The target is a copper chaperone from Bacteroidota, and the sequence shown may be one domain of it.

Target sequence: MSEFKFKTNINCNNCIRSVSGFIEEVPHLEKWEVNTDHQNKILNVVGDGLSAEAIIEAVEDAGYDIEIIKE

Starting binder, a nanobody numbered sequentially along its chain: QVQLQESGGGLVQAGGSLRLSCAASGNDEPFFEMGWYRQAPGKERELVASIFAKGGAIYADSVKGRFTISRDNAKNTVYLQMNSLKPEDTAVYYCAALDLAHRHAPYFDASAFDYWGQGTQVTVSS

Here is the predicted structure of the unmutated complex.
């Protein structure tokens, strides 16, 4: 089970809706959420066999910035 | 034929809690987005919260921190946990769903939901 956190600039409801059209299609994604209350707008994703690079590509294709948080 | 059935509404004192449920039937594929709208007398229907198939959620600013949307795809059901209720939350609450086939990006008009329930009344007394 893979779990990744990213800082992003996904900062509004329409932004979340736009990203949803790309991220929901990422293979092996099981759950995702964006916490827009944080300064960094944290995206959290979970999935068995999930690729962090696939998430990055999906968010960038939606037109938003994203950077993995190492921990 | 798709049907959405709301339950869990009622009368509650300010500061109280309610949990709304919306069970869907008649759809062949999971809905792309399910959510809750509300309409108070003399006001326009407004988004309360919505959730996508794999989790991402949207909340109106007026309910953030008090309401939580969740979804159980196995039961084809969406829930709205409403805490710290205020008199201004009084409204008819409608369940809404967007078909997976209609998820084409970009879409920004939340009023374009395909299916609606008949509504459940929530009344918050002071």
């Amino acid at each position: 089970m893979s779990e990744f956190k990213f800082k992003t600039n996904i900062n509004c409801n329409n932004c979340i809706r736009s990203v949803s059209g790309f991220i929901e299609e990422v293979p092996h994604l099981e759950k995702w959420e964006v916490n827009t209350d944080h300064q960094n707008k944290i995206l959290n994703v979970v999935g068995d066999g999930l690729s962090a690079e696939a998430i990055i590509e999906a968010v960038e294709d939606a037109g938003y910035d994203i950077e993995i948080i190492k921990e | 034929q798709v049907q959405l059935q709301e339950s869990g509404g009622g009368l509650v004192q300010a500061g109280g809690s309610l949990r709304l449920s919306c069970a869907a039937s008649g759809n062949d594929e999971p809905f792309f987005e399910m959510g809750w709208y509300r309409q108070a007398p003399g006001k326009e229907r407004e988004l309360v919260a919505s959730i996508f198939a794999k989790g991402g959620a949207i909340y109106a600013d007026s309910v953030k921190g008090r309401f939580t949307i969740s979804r159980d795809n196995a039961k084809n059901t969406v829930y709205l946990q409403m805490n710290s209720l205020k008199p201004e939350d009084t409204a008819v609450y409608y369940c809404a769903a967007l078909d997976l086939a209609h998820r084409h990006a970009p879409y920004f008009d939340a009023s374009a939901f395909d299916y609606w329930g008949q509504g459940t009344q929530v009344t918050v007394s002071s």

Every structure and every outcome below is computed: the changes in binding are what models predict, not what anyone has measured.

## Variant 1: F52M + G56Y

Both mutations fall in CDR2 of the binder. Phe52 lies against the target's Arg17, Ser20, Glu24 and Trp32, while Gly56 shares a backbone-to-backbone hydrogen bond with target Trp32. What happens when Phe52 becomes a flexible Met and Gly56 a bulky Tyr?

Prediction: The variant ranks lower than the best design so far, which is still the starting binder, and is not carried forward. Met52 keeps Arg17 and Ser20 but loses Glu24 and Trp32. Tyr56 gains contacts with Ile16, Trp32 and Glu33, yet the backbone bonds to Trp32 from positions 54 and 56 both disappear. A likely reason is that the new side-chain contacts don't repay those lost bonds, though the two mutations can't be separated here.

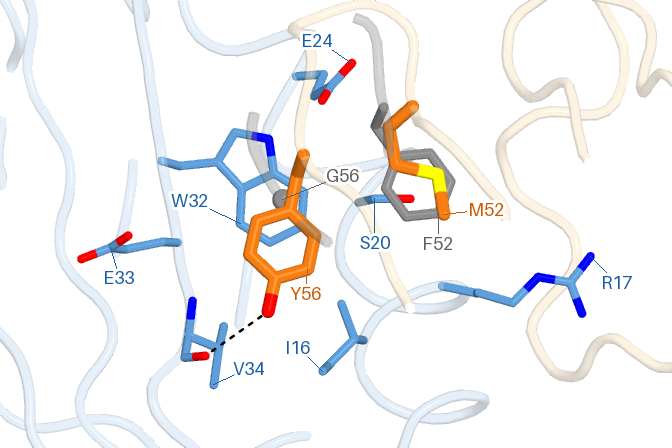
F52M + G56Y, with the old side chains in gray, the new ones in orange and target residues including Arg17, Ser20, Glu24 and Trp32 in blue. These views use one predicted model apiece and draw its polar contacts as dashes; the text goes by what most predictions agree on, which may be fewer bonds.

## Variant 2: G56S + Y59F

Gly56 is now replaced by the much smaller Ser. Nearby in CDR2, Tyr59 becomes Phe, losing its hydroxyl; its recorded link to the target is a hydrogen bond from its own backbone to Asn13. Does this gentler pair help?

Prediction: It is expected to reduce affinity, so the starting binder stays in place. This is not obvious from the contacts. Both backbone bonds survive, Ser56 also touches target Trp32, and the binder's Lys64 gains a salt bridge with target Asp37. The contacts don't explain the drop, and neither mutation can be singled out.

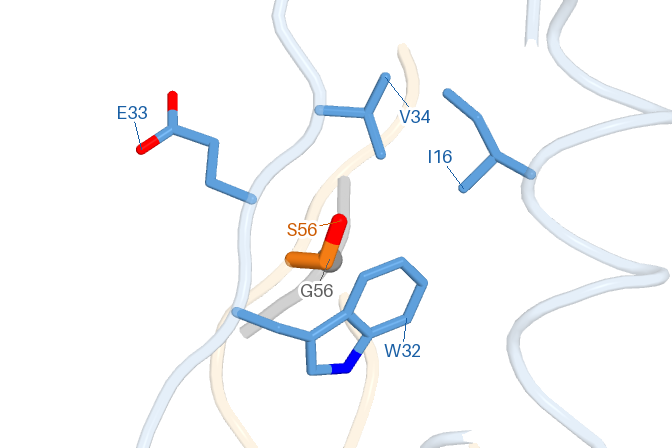
G56S, shown with target residues Ile16, Trp32, Glu33 and Val34.

## Variant 3: Y107Q

Tyr107, in CDR3, rests against the target's Arg17. Gln is polar and has no aromatic ring. How much does the interface depend on this Tyr?

Prediction: Very little, it seems: the variant ranks level with the best design so far and is not adopted. Gln107 has no steady contact with the target. The likely reading is that the Tyr107 contact is dispensable, since Arg17 is also held by other binder residues.

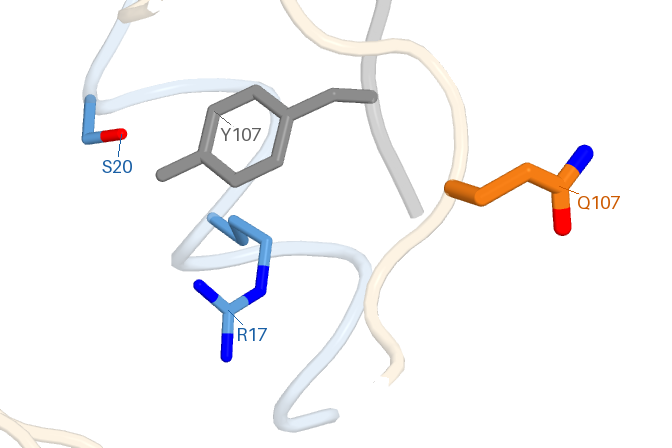
Y107Q, shown with target residues Arg17 and Ser20.

## Variant 4: A57F

Ala57, in CDR2, makes only a slight contact with target Ile16. Could a large aromatic side chain make better use of the position?

Prediction: No real change is expected, and the starting binder remains the reference. Phe57 lies against target Glu33, Lys64 forms a salt bridge with Asp37, and the binder's His104 forms a hydrogen bond with Glu25. One possible reason these additions bring no gain is that an apolar ring is a poor match for a charged Glu.

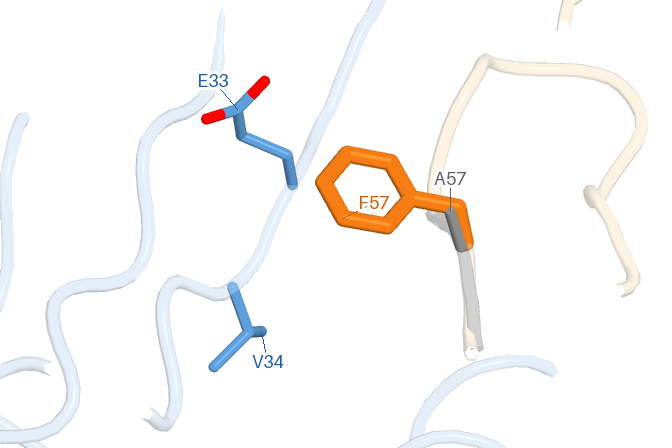
A57F, shown with target residues Glu33 and Val34.

## Variant 5: E33Q

Glu33 of the binder, in CDR1, forms a salt bridge with the target's Arg17. Gln is nearly the same size but carries no charge. Is the shape enough?

Prediction: The variant ranks far lower and is dropped. The model no longer gives a trustworthy placement, so there are no new contacts to read. Because size barely changes, the likely cause is the missing negative charge opposite Arg17.

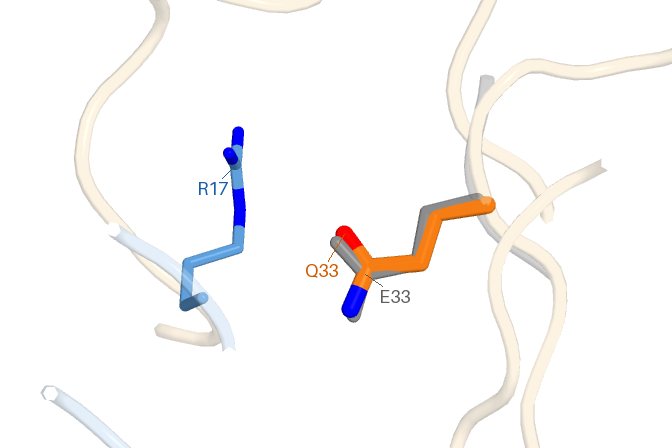
E33Q, shown with target residue Arg17.

## Variant 6: S50V + I58Q

Two CDR2 positions change together. Ser50 only grazes target Arg17, whereas Ile58 sits against Asn13, Ile16 and Arg17. What follows when the first becomes apolar and the second polar?

Prediction: Affinity is expected to fall sharply, and the starting binder is kept. Again the computed complex is too uncertain to show contacts. Placing a polar Gln where Ile met target Ile16 may be part of the problem, but S50V came with it and could also contribute.

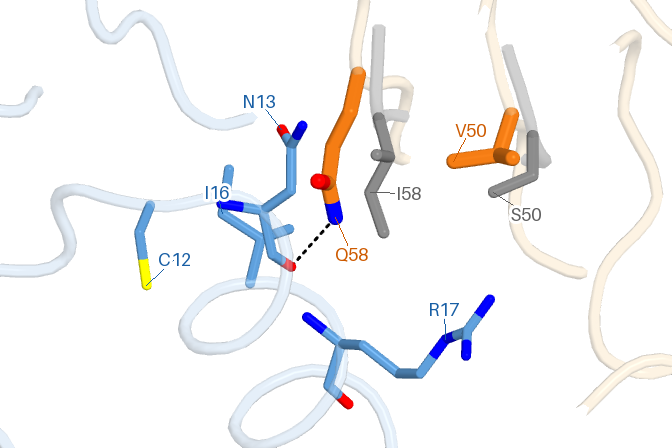
S50V + I58Q, shown with target residues Cys12, Asn13, Ile16 and Arg17.

## Variant 7: E33F

Back at binder Glu33, the salt-bridge partner of target Arg17, the replacement is now a large, apolar Phe. Can an aromatic ring stand in for the acid?

Prediction: It ranks far lower, and nothing is carried forward. No dependable placement emerges. As with Gln, the charge that would answer Arg17 is gone, which is the simplest inference covering both replacements.

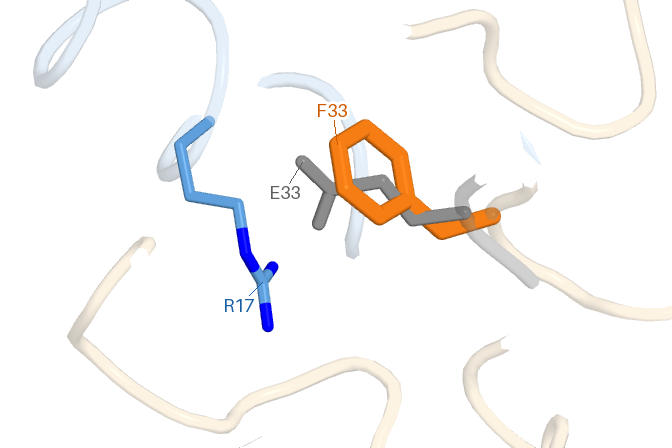
E33F, shown with target residue Arg17.

## Variant 8: Y59S + A110R

Tyr59 of CDR2 reaches target Asn13 through its backbone. Ala110, in CDR3, has no steady contact with the target. One loses a large ring; the other gains a long, charged side chain. Does either matter?

Prediction: The pair performs about as well as the best design so far and is not adopted. Ser59 keeps the backbone hydrogen bond to Asn13, and Arg110 finds no steady partner. Since a backbone bond needs no particular side chain, the Tyr59 ring is probably not essential.

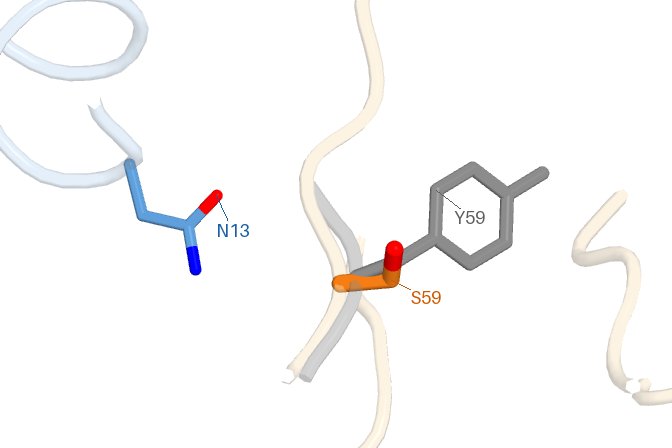
Y59S, shown with target residue Asn13.

## Variant 9: F52Y

This time Phe52 changes alone, gaining only a hydroxyl. The original ring touches target Arg17, Ser20, Glu24 and Trp32. Is Tyr an equal substitute?

Prediction: It is expected to reduce affinity, and the starting binder stays. Tyr52 touches the same four residues, so the contact list doesn't account for the loss. A tentative inference is that the added polar group is unwelcome in this spot.

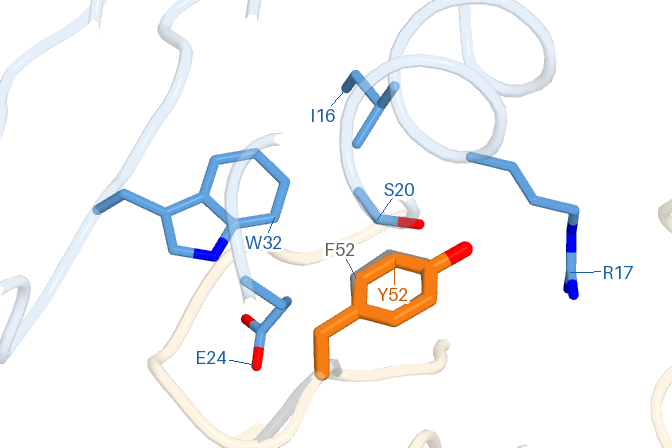
F52Y, shown with target residues Ile16, Arg17, Ser20, Glu24 and Trp32.

## Variant 10: F52I

Phe52 is now swapped for Ile, which is apolar but smaller and has no ring. Is being greasy sufficient against Arg17, Ser20, Glu24 and Trp32?

Prediction: The variant ranks far lower and is set aside. The model offers no reliable placement. The loss of the broad aromatic ring is the likely cause, as Tyr, which keeps a ring, suffers a less severe drop.

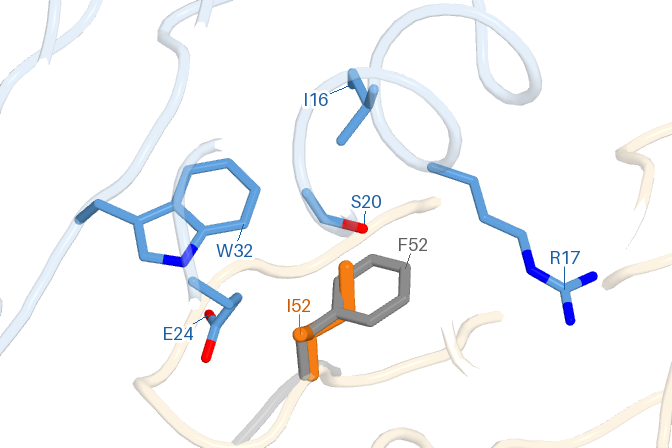
F52I, shown with target residues Ile16, Arg17, Ser20, Glu24 and Trp32.

## Variant 11: F108Y

Phe108, in CDR3, lies against target Asn14. Tyr preserves the ring and adds a hydroxyl. Does this position object as position 52 did?

Prediction: Affinity is expected to hold steady, and the mutation is not kept. Tyr108 touches Arg17 instead of Asn14. An aromatic ring can probably find a serviceable neighbor on either side.

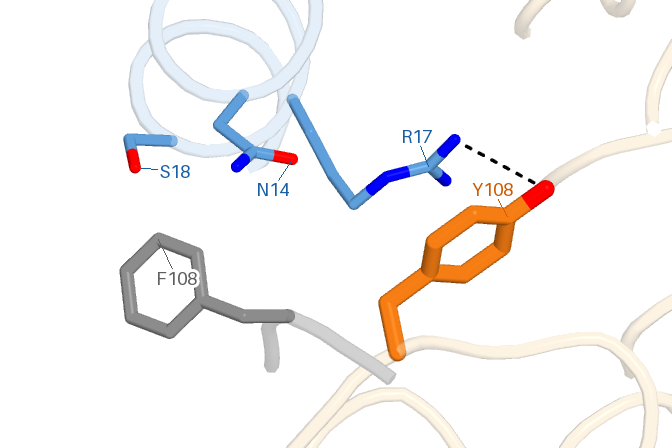
F108Y, shown with target residues Asn14, Arg17 and Ser18.

## Variant 12: F108I

At the same position, Ile now replaces Phe, removing the ring that meets target Asn14. Will an apolar side chain without a ring do?

Prediction: A large loss is predicted, so the starting binder is retained. No confident arrangement is found. Set beside the tolerated Tyr, this suggests that the aromatic ring is what matters at 108.

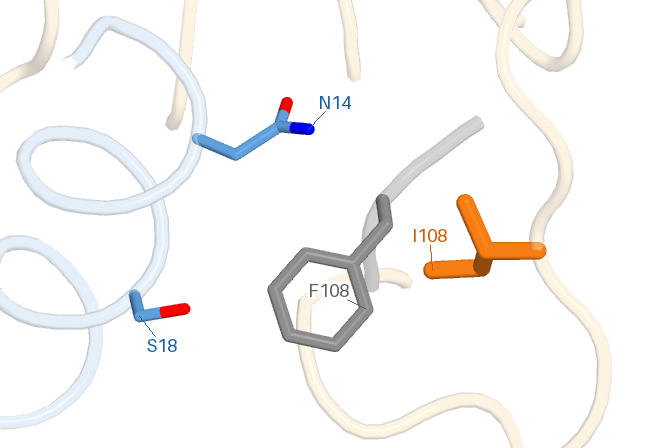
F108I, laid onto the earlier design's pose and shown with target residues Asn14 and Ser18.

## Variant 13: K54Y

Lys54, in CDR2, is busy. Its side chain forms hydrogen bonds to the backbone of target Glu24 and Leu29 and lies against both residues, while its own backbone bonds with Glu24 and Trp32. Can Tyr take over?

Prediction: Tyr ranks lower and is not carried forward. The bonds from the binder's backbone persist, and Tyr54 touches Glu24, Leu29 and Glu30. The side-chain hydrogen bonds to Glu24 and Leu29 are gone, which is a plausible reason for the loss.

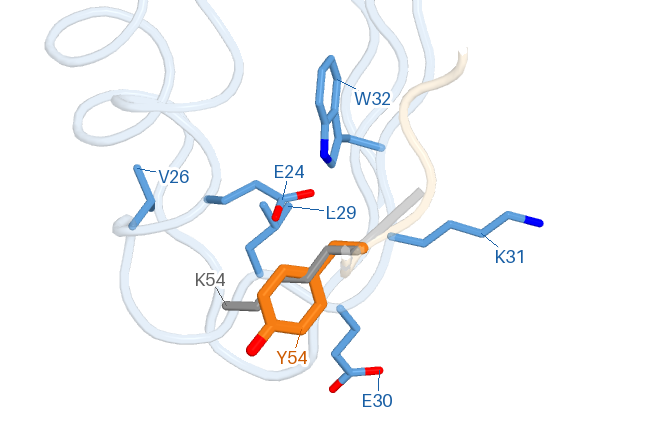
K54Y, shown with target residues including Glu24, Leu29, Glu30 and Trp32.

## Variant 14: G56A

Gly56, which shares a backbone hydrogen bond with target Trp32, gains just a methyl group. Is there room for it, and any use?

Prediction: This variant ranks higher and becomes the best design so far. Ala56 keeps the backbone bond and adds contact with Trp32. Lys64 gains its salt bridge with Asp37, although Phe52 loses touch with Trp32. The small apolar methyl probably suits the Trp surface; Ser56 made similar contacts in a lower-ranked variant, but Y59F accompanied it.

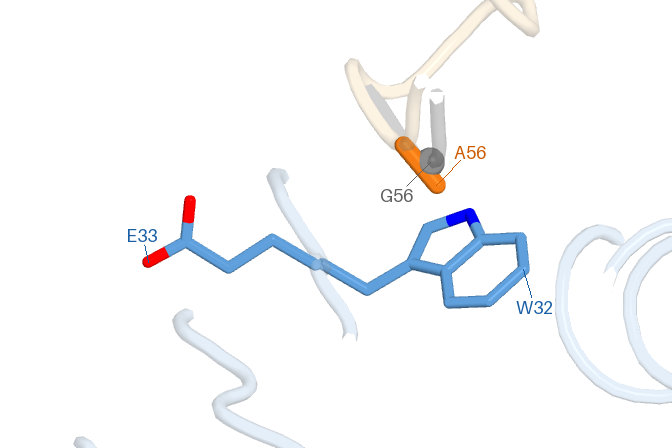
G56A, shown with target residues Trp32 and Glu33.

## Variant 15: G55F + H104F

Starting now from the design with Ala56, two positions receive Phe. Gly55, in CDR2, only brushes target Trp32, and His104, in CDR3, has no steady contact. Do two new rings find partners?

Prediction: The pair is expected to enhance affinity, and both mutations are carried forward. Phe55 lies against target Lys31, and Phe104 meets Gly21 and Phe22. Phe52 regains Trp32, while the binder's Arg103 reaches the backbone of Gly21. The apolar match between Phe104 and Phe22 may help, but the credit can't be divided between the mutations.

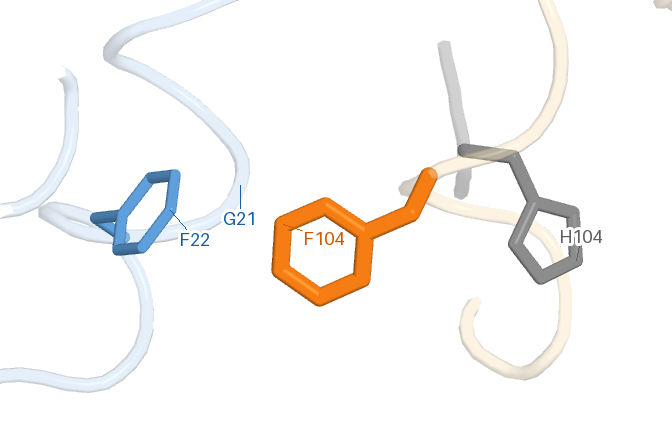
H104F, shown with target residues Gly21 and Phe22.

## Variant 16: I58V

Ile58 touches target Asn13, Ile16 and Arg17. Val is also branched and apolar, only slightly smaller. Does the trimmed side chain matter?

Prediction: The ranking hardly moves, and Ile58 stays. Val58 keeps Asn13 and Ile16 but gives up Arg17, while Phe108 adds a contact with Asn13 and a backbone hydrogen bond to Asn14. Retaining an apolar side chain beside Ile16 probably explains the tolerance.

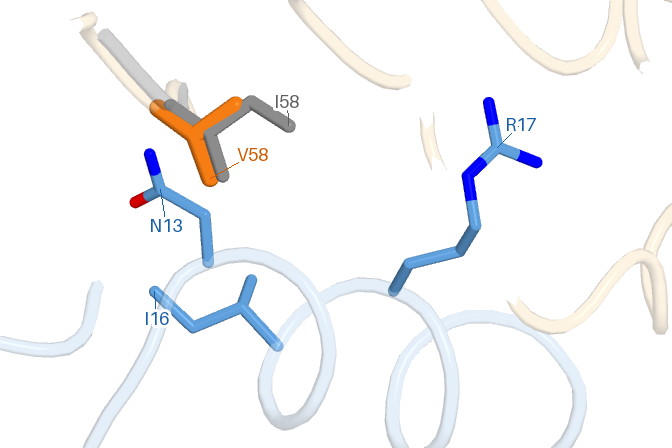
I58V, shown with target residues Asn13, Ile16 and Arg17.

## Variant 17: F32H

Phe32, in CDR1, lies against target Ser20, Gly21 and Glu24. His is smaller, still aromatic, and able to form hydrogen bonds. Is that a good trade?

Prediction: His ranks higher and is carried forward as the best design so far. His32 forms a hydrogen bond with Ser20 and still touches Ser20 and Glu24, though it leaves Gly21. Its polarity likely suits these two polar neighbors better than Phe does.

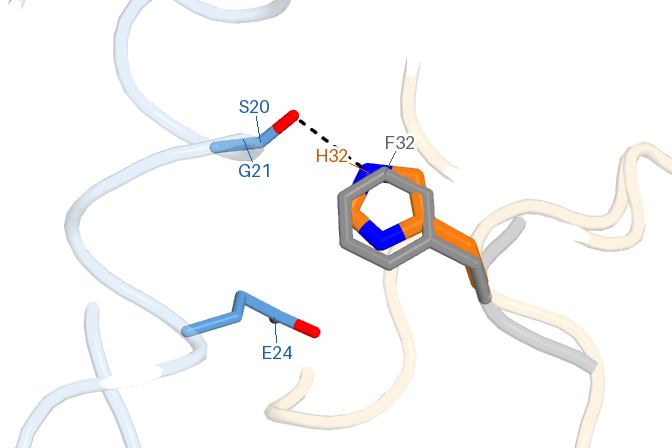
F32H, shown with target residues Ser20, Gly21 and Glu24.

## The overall best

The overall best is this last variant, which combines F32H, G55F, G56A and H104F. It is predicted to rank far above the starting binder, with a confidently modelled interface.

Final sequence: QVQLQESGGGLVQAGGSLRLSCAASGNDEPFHEMGWYRQAPGKERELVASIFAKFAAIYADSVKGRFTISRDNAKNTVYLQMNSLKPEDTAVYYCAALDLAHRFAPYFDASAFDYWGQGTQVTVSS

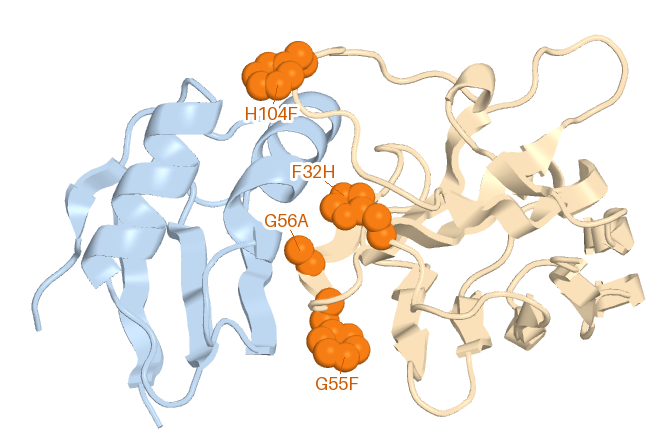
The whole final complex, with the target in pale blue, the binder in pale orange and the side chains that differ from the start as orange spheres.

## What this target wants from a binder

The predictions favor a binder that answers the target's helix and neighboring strand with a few exacting side chains. Position 33 needs a negative charge for target Arg17; neutral Gln and Phe both fail badly in the models. Position 52 wants Phe itself, since Tyr is predicted to be worse and Ile much worse. Position 108 needs an aromatic ring, either Phe or Tyr, but not Ile.

Lys is favored over Tyr at 54, where its side chain reaches the backbone of Glu24 and Leu29. Position 58 accepts Ile or Val; Gln is suspect, though it was tried only alongside S50V. At 56, Ala is favored beside Trp32, while the doubts about Ser and Tyr come from paired mutations. His is preferred to Phe at 32, near Ser20 and Glu24. Phe at 55 and 104 helps as a pair, with the individual shares unknown.

Some positions are forgiving: 107 tolerates losing its contact, and 57 gains nothing from a large ring. Extra contacts alone are a poor guide. The Lys64 salt bridge with Asp37 appears in variants that rank lower, level and higher. The predictions favor protecting the Arg17 salt bridge, the key aromatic rings and the backbone pairing with Trp32 before adding bulk.